User: How does a binder grip a helical surface where acidic side chains and arginines crowd around exposed hydrophobic patches? The target is acyl carrier protein from Myxococcus, and the starting design is a 94-residue minibinder.

Target: MTDEQIRGVVHQSIVRVLPRVRSNEIAGHLNLRELGADSVDRVEILTSILDSLRLQKTPLAKFADIRNIDALVAFLAGEVAGG

Starting binder: MKDLLKEAAKLGAKQVLDYVKSLLADFTKRVEIKNGSPYVVRSSKDFDFIFYKRNSQWILIVELKADEDDDDDVNSVAYYIDDEDYVEEVLKNN

Backbone model:
């Protein structure tokens, strides 16, 4: 699975949970709070991504240090590759 | 305050629940509805603890309320909780 495909899943999950956000507005330097997500929205976005990538066993606490969308994509790419 | 959140992220869900239970006397409680699902919020001076059930799975969110030097970093950490009876015990007290 390519980084481009992973980024697509991330964007799709964000738009599904935050329908006012357009995919082209999701710049890599932004974080979920800047896109308008509260803490529950963040969990819903992350769990949607993990379901789509078949990574449901990943502890949510591993995302505590993810600072922006670029870091999120990079982290997920590592998880998909098996570590 | 972010050091506390980092330490919480290293703990398991049970250890965090034990901590929440130990603080119950200082908490206020409210119930919110989001997308048709109830969310129980236990609020203290420094933290919000948010409990909800997603697809038969309990989730706890620990959210830091302090924002003195909030630089847009994530201010919360989340846990899946498998021990449903313990969660209900923690929430049963005011």
């Amino acid at each position: 699975m390519t980084d481009e495909q992973i980024r697509g899943v991330v964007h799709q999950s964000i738009v599904r949970v935050l329908p006012r956000v357009r995919s082209n507005e999701i710049a890599g330097h932004l974080n979920l709070r800047e896109l308008g997500a509260d803490s529950v929205d963040r969990v819903e976005i992350l769990t949607s991504i993990l379901d789509s990538l078949r990574l449901q066993k990943t502890p949510l606490a591993k995302f505590a240090d993810i600072r922006n969308i670029d870091a999120l994509v990079a982290f997920l790419a590592g998880e998909v590759a098996g570590g | 305050m972010k050091d506390l959140l980092k330490e919480a992220a290293k703990l398991g869900a049970k250890q965090v629940l034990d901590y929440v239970k130990s603080l119950l006397a200082d908490f206020t409680k409210r119930v919110e509805i989001k997308n048709g699902s109830p969310y129980v919020v236990r609020s203290s001076k420094d933290f919000d603890f948010i409990f909800y059930k997603r697809n038969s799975q309990w989730i706890l969110i620990v959210e830091l309320k302090a924002d003195e030097d909030d630089d847009d970093d994530v201010n919360s950490v989340a846990y899946y909780i498998d021990d449903e009876d313990y969660v209900e015990e923690v929430l049963k007290n005011n």

Expert: It has to cover the target's Val40, Val43, Leu60 and Ala61 while accommodating charged neighbours such as Asp38, Asp41, Glu44 and Arg42. This binder does so mainly with its strands. All structures and effects here are computed, by comparing predicted interfaces, and none is measured. Each step makes substitutions in the reference, meaning the best binder so far.

User: What do K34S and D72N do?

Expert: Computed binding holds steady, so the reference stays. Ser34 still touches target Val40 but loses lysine's salt bridges to Asp38 and Asp41. Asn72 gains a backbone hydrogen bond to target Asn31, and binder Tyr52 reaches target Val43, which may compensate.

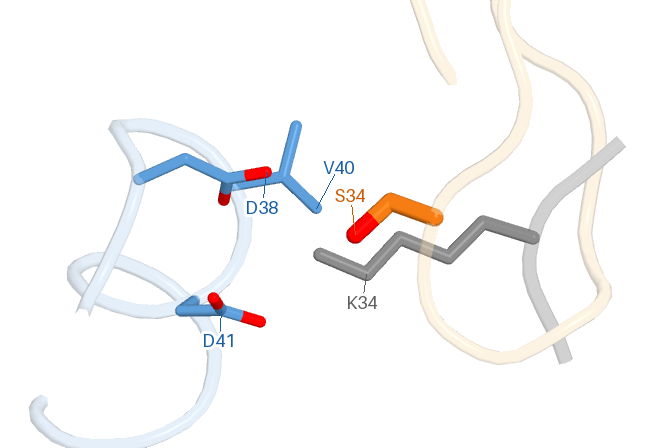
K34S near target Asp38, Val40 and Asp41, with the old side chain gray, the new one orange and target residues blue. The close-ups each come from a single predicted structure, whose polar contacts are dashed; a bond that most other predictions lack is treated as absent in the text.

User: And R54N, S76K and V77I?

Expert: Computed binding drops sharply, and they are discarded. Arg54 had paired with target Glu44 and hydrogen-bonded to Thr47, while Val77 lay against target Ala61 and Ala64. Lys76 might be repelled by nearby target Arg42, but without a reliable pose the cause is unclear.

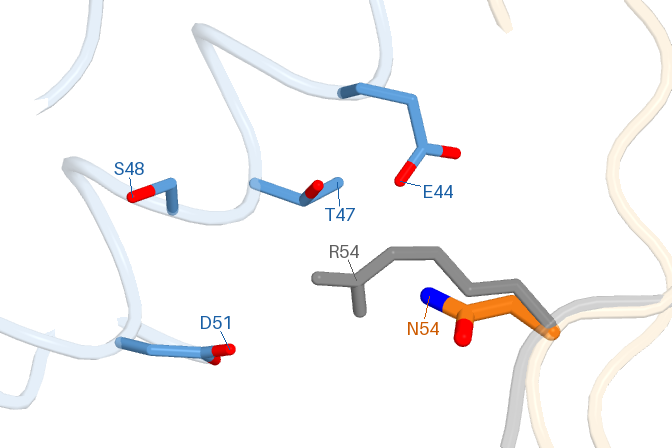
R54N, laid onto the earlier pose, with target Glu44, Thr47 and Asp51.

User: What about Y52I with D70Y?

Expert: Computed binding barely moves, and neither is kept. Ile52 gives up tyrosine's contact with target Val40 and its hydrogen bond to Glu44, and Tyr70 finds no stable partner. A new hydrogen bond from binder Ser76 to target Ser39 may offset this.

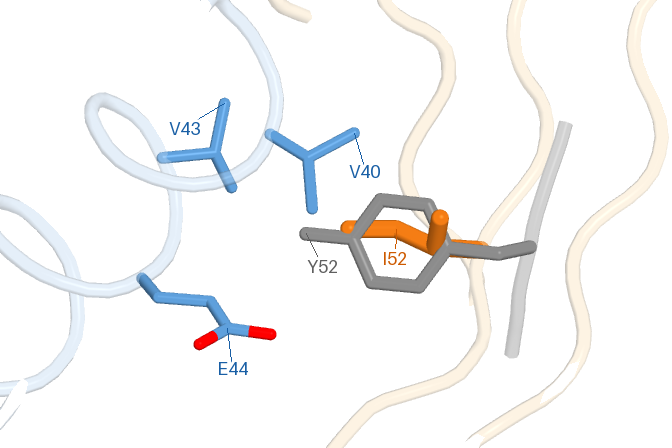
Y52I beside target Val40, Val43 and Glu44.

User: How do Q57R, Y79F and Y80W fare?

Expert: Computed binding goes up, making this the reference. Trp80, on the fifth strand, keeps tyrosine's contacts with target Thr47 and Leu60 and adds a hydrogen bond to the Thr58 backbone. Phe79 settles against target Ala61, Arg57 only grazes target Gln56, and binder Ser76 bonds to target Ser39. Better aromatic coverage plausibly helps, though no substitution is isolated.

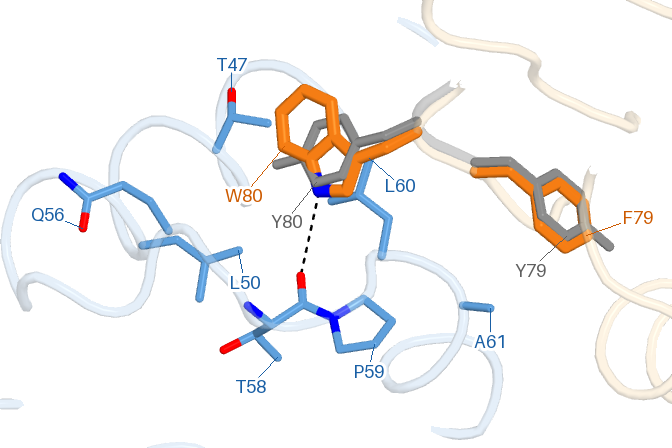
Y80W and Y79F with target Thr47, Thr58, Leu60 and Ala61.

User: Suppose I61S, V77M and W80H come together.

Expert: Down goes computed binding, by a wide margin, and the reference stands. No dependable pose emerges. Ile61 had covered target Ser39, Val40 and Val43, so small, polar serine probably leaves that patch bare. Histidine also offers target Leu60 less surface, and methionine may fit poorly over the target's alanines.

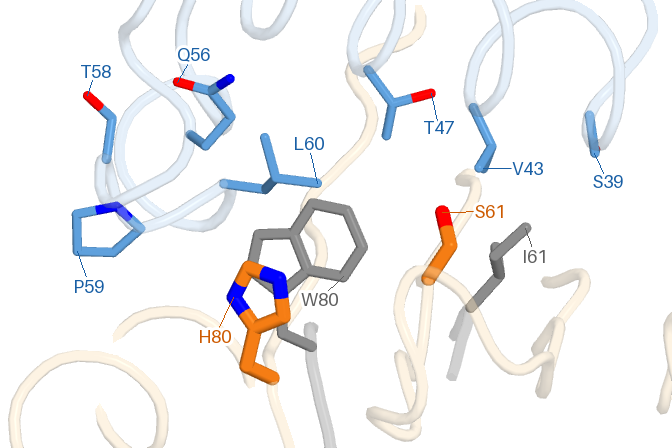
W80H and I61S with target Ser39, Val43, Thr47 and Leu60.

User: What happens with R54L and I59V?

Expert: Computed binding rises, and both carry forward. In the reference, Arg54 forms salt bridges with target Glu44 and Asp51. Leu54 trades these for nonpolar contact with Glu44 and Thr47, while Val59 still meets target Val43. Binder Tyr52 and Ser76 lose their hydrogen bonds too. Exposed salt bridges compete with water, so covering the helix may be worth more here.

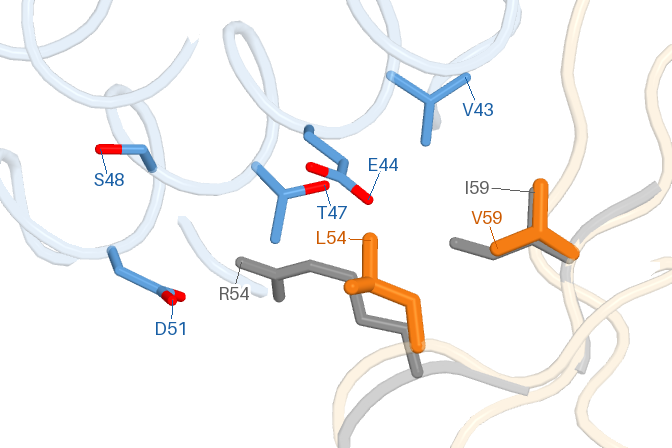
R54L and I59V with target Val43, Glu44, Thr47 and Asp51.

User: And E63I plus A78L?

Expert: The pair sends computed binding far down and is dropped. The model cannot place the binder with confidence. Isoleucine cannot replace Glu63's hydrogen bond to target Ser39. Ala78 had nestled against target Leu60, its backbone bonded to that of Ala61, and leucine may be too bulky for so close an approach.

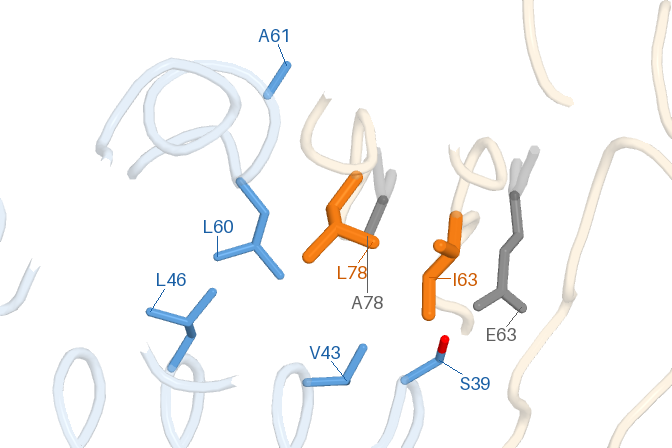
A78L and E63I with target Ser39, Leu60 and Ala61.

User: What follows from Y39F, E63Q and D73K?

Expert: A steep fall in computed binding, leaving the reference as it is. Phe39 loses tyrosine's contact with target Val40, although Gln63 keeps the bond to target Ser39. Lys73 puts a positive charge where aspartate lay near target Arg33 and Arg67. Repulsion is plausible, but these modest contact changes do not fully explain the drop.

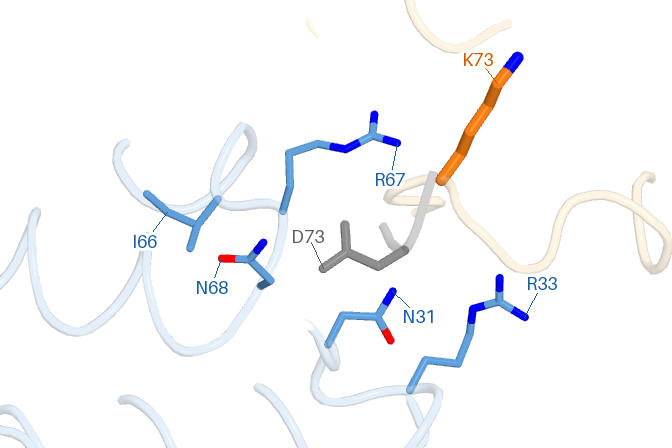
D73K near target Asn31, Arg33 and Arg67.

User: How about D71W and W80L?

Expert: Computed binding goes down, so neither stays. Trp71 gains packing and a backbone hydrogen bond with target Arg33. However, Leu80 holds only target Leu60, losing Thr47, and binder Leu54 slips off target Glu44. The new loop contact apparently cannot make up for this.

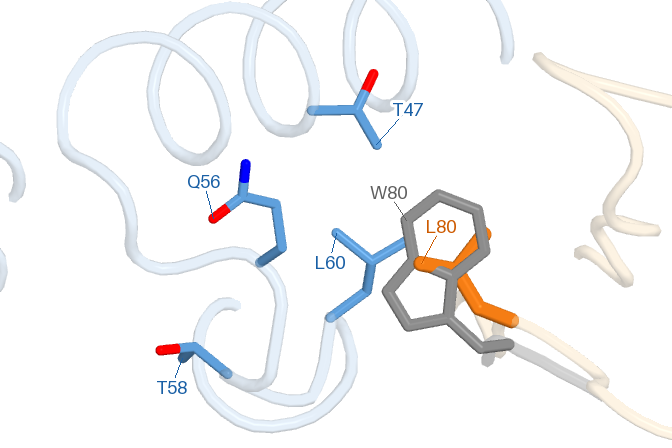
W80L with target Thr47 and Leu60.

User: What do I61R and W80G give?

Expert: Much lower computed binding, and they are rejected. The binder adopts a different pose. Of isoleucine's partners, Arg61 retains only target Val40, and Gly80 merely brushes target Val43 and Leu60. Adding charge at one hydrophobic anchor while removing the other probably unseats the sheet.

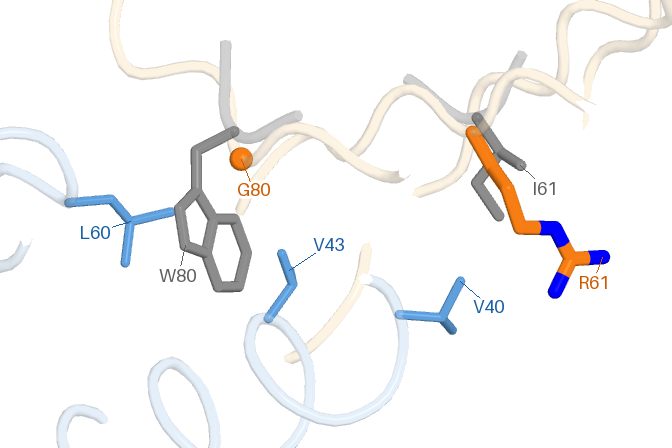
W80G and I61R, with the old binder laid onto the new pose, near target Val40, Val43 and Leu60.

User: And L54K with W80A?

Expert: Computed binding falls a long way, and the reference is unchanged. Lys54 forms a salt bridge with target Glu44 but leaves Thr47, while Ala80 has no lasting target contact. New hydrogen bonds from binder Tyr52 and Asp73 do not rescue it, suggesting that covering target Thr47 and Leu60 matters more.

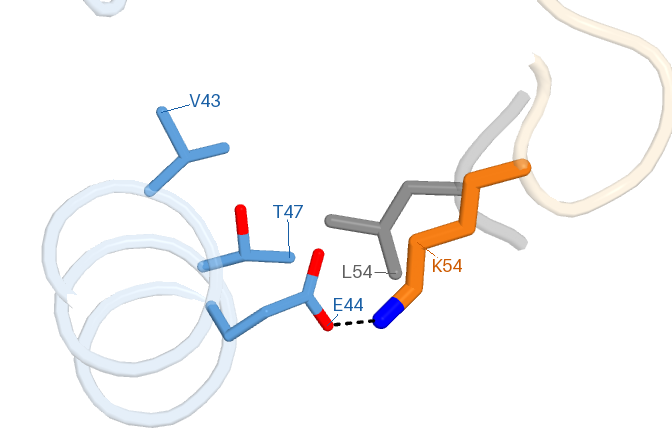
L54K with target Val43, Glu44 and Thr47.

User: What is the effect of K34R and V74Y?

Expert: Computed binding climbs, and this becomes the reference. Arg34 preserves the salt bridges to target Asp38 and Asp41, and Tyr74, in a loop, lies against target Arg42 as valine did. Binder Asn35 and Tyr52 gain hydrogen bonds to target Glu44. An aromatic ring suits arginine's flat charged group, and arginine can bridge carboxylates well, so either substitution could contribute.

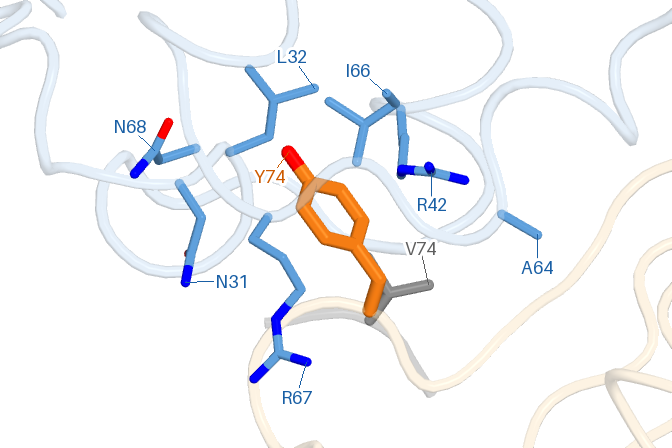
V74Y with target Asn31, Arg42 and Arg67.

User: What about L24M, F51I and Y52F?

Expert: They lower computed binding and are set aside. Phe52 touches target Val40 and Val43 but lacks the hydroxyl that bonded to Glu44. Binder Arg57 and Trp80 gain bonds to the target backbone, and positions 24 and 51 make no steady target contact. Since the earlier Y52I variant lost the same Glu44 bond without a net cost, effects on the binder's own fold may also matter.

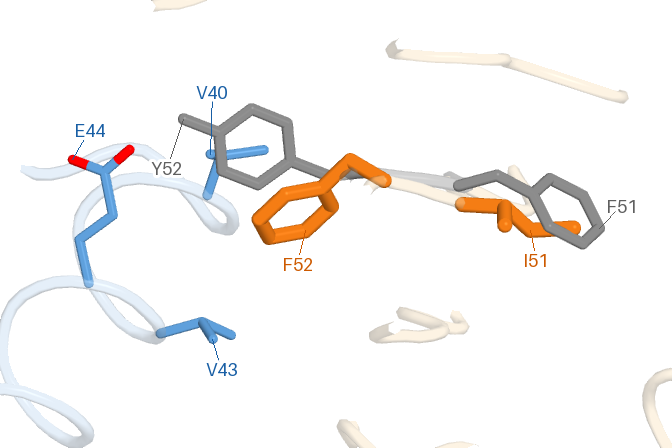
Y52F and F51I with target Val40, Val43 and Glu44.

User: And Q15E, R42F and L54K?

Expert: Computed binding is essentially level, so the reference remains. Binder positions 15 and 42 do not engage the target. Lys54 exchanges leucine's contact with target Val43 for a salt bridge to Glu44 and keeps Thr47, while binder Asn35 loses its bond to Glu44. The trade looks roughly even.

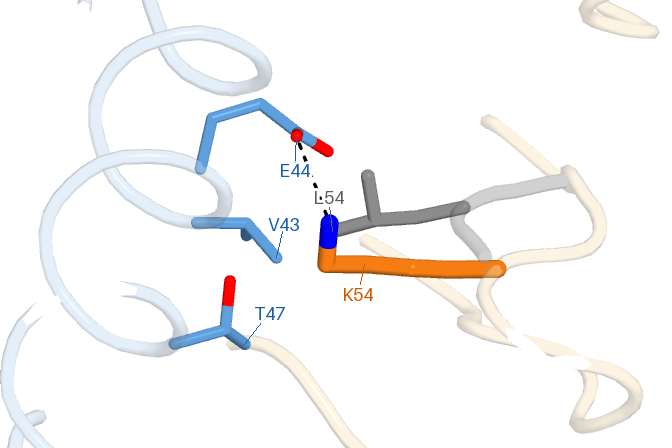
L54K beside target Val43, Glu44 and Thr47.

User: What if L54K comes with M1L and K45R?

Expert: This time computed binding declines, and nothing is kept. Lys54 makes the same exchange, binder Asn35 again loses target Glu44, and neither Leu1 nor Arg45 engages the target. The contacts do not explain the difference from the previous step.

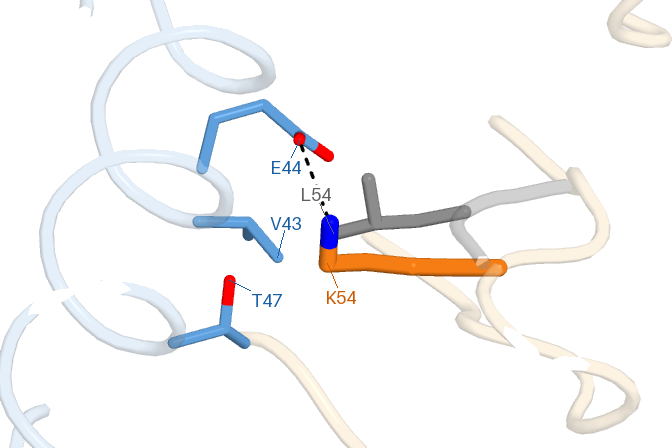
L54K and nearby target Val43, Glu44 and Thr47.

User: How do E63A, V77E and A78V turn out?

Expert: Computed binding plunges, and all are discarded. No trustworthy pose is found. Ala63 cannot bond to target Ser39 through its side chain, Glu77 would put charge against target Ala61 and Ala64, and branched Val78 may crowd target Leu60. Any of these could be responsible.

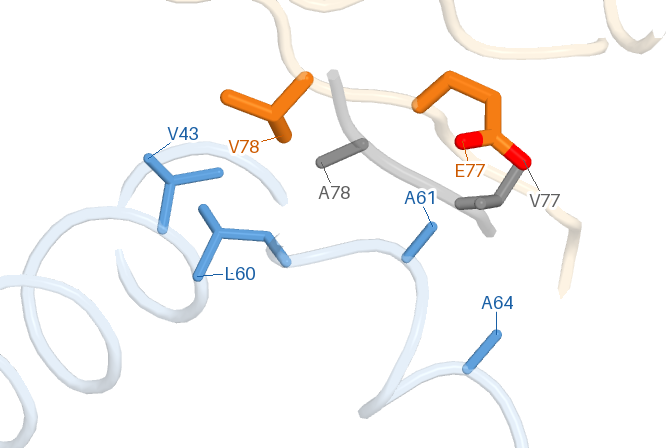
A78V and V77E with target Leu60, Ala61 and Ala64.

User: And N75E with D85K?

Expert: There is no real change in computed binding, and the reference holds. Glu75 turns a glancing contact with target Arg33 into a salt bridge, but binder Asp73 loses its packing against target Asn31, and Lys85 stays off the interface. A peripheral ion pair seems to add little.

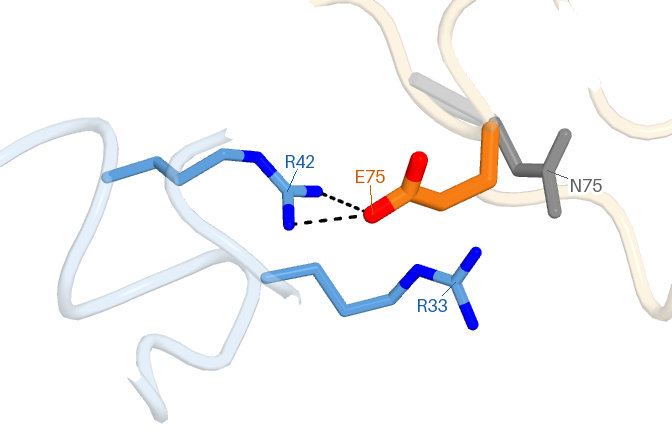
N75E near target Arg33 and Arg42.

User: Which design is best overall?

Expert: The one carrying K34R, R54L, Q57R, I59V, V74Y, Y79F and Y80W. Its predicted binding is far above the start's, with a confidently modelled interface.

Its sequence: MKDLLKEAAKLGAKQVLDYVKSLLADFTKRVEIRNGSPYVVRSSKDFDFIFYKLNSRWVLIVELKADEDDDDDYNSVAFWIDDEDYVEEVLKNN

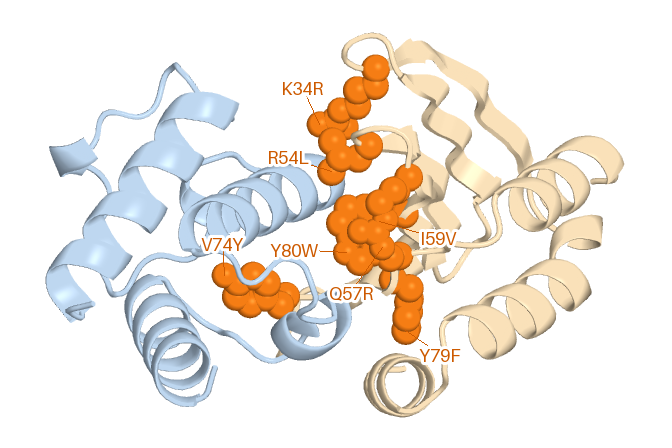
The final complex, with target pale blue, binder pale orange and side chains that differ from the start as orange spheres.

User: What does this target want from a binder?

Expert: The predictions favor a continuous hydrophobic face, though grouped substitutions leave individual credit uncertain. Binder Leu54, Val59 and Ile61 cover the target helix from Ser39 to Thr47. Trp80 supplies a large ring over target Thr47 and Leu60, Phe79 and Val77 meet target Ala61, and small Ala78 lets the backbones pair.

Around that face, they favor Arg34 against target Asp38 and Asp41, Tyr74 against target Arg42, and polar partners for target Ser39 and Glu44, here Glu63, Asn35 and Tyr52. They argue against shrinking binder position 80, putting polar or charged side chains at 61 or 77, enlarging 78, and possibly placing positive charge in the loop facing the target's arginines. Extra salt bridges at the rim bring no predicted gain and appear a poor exchange for hydrophobic coverage.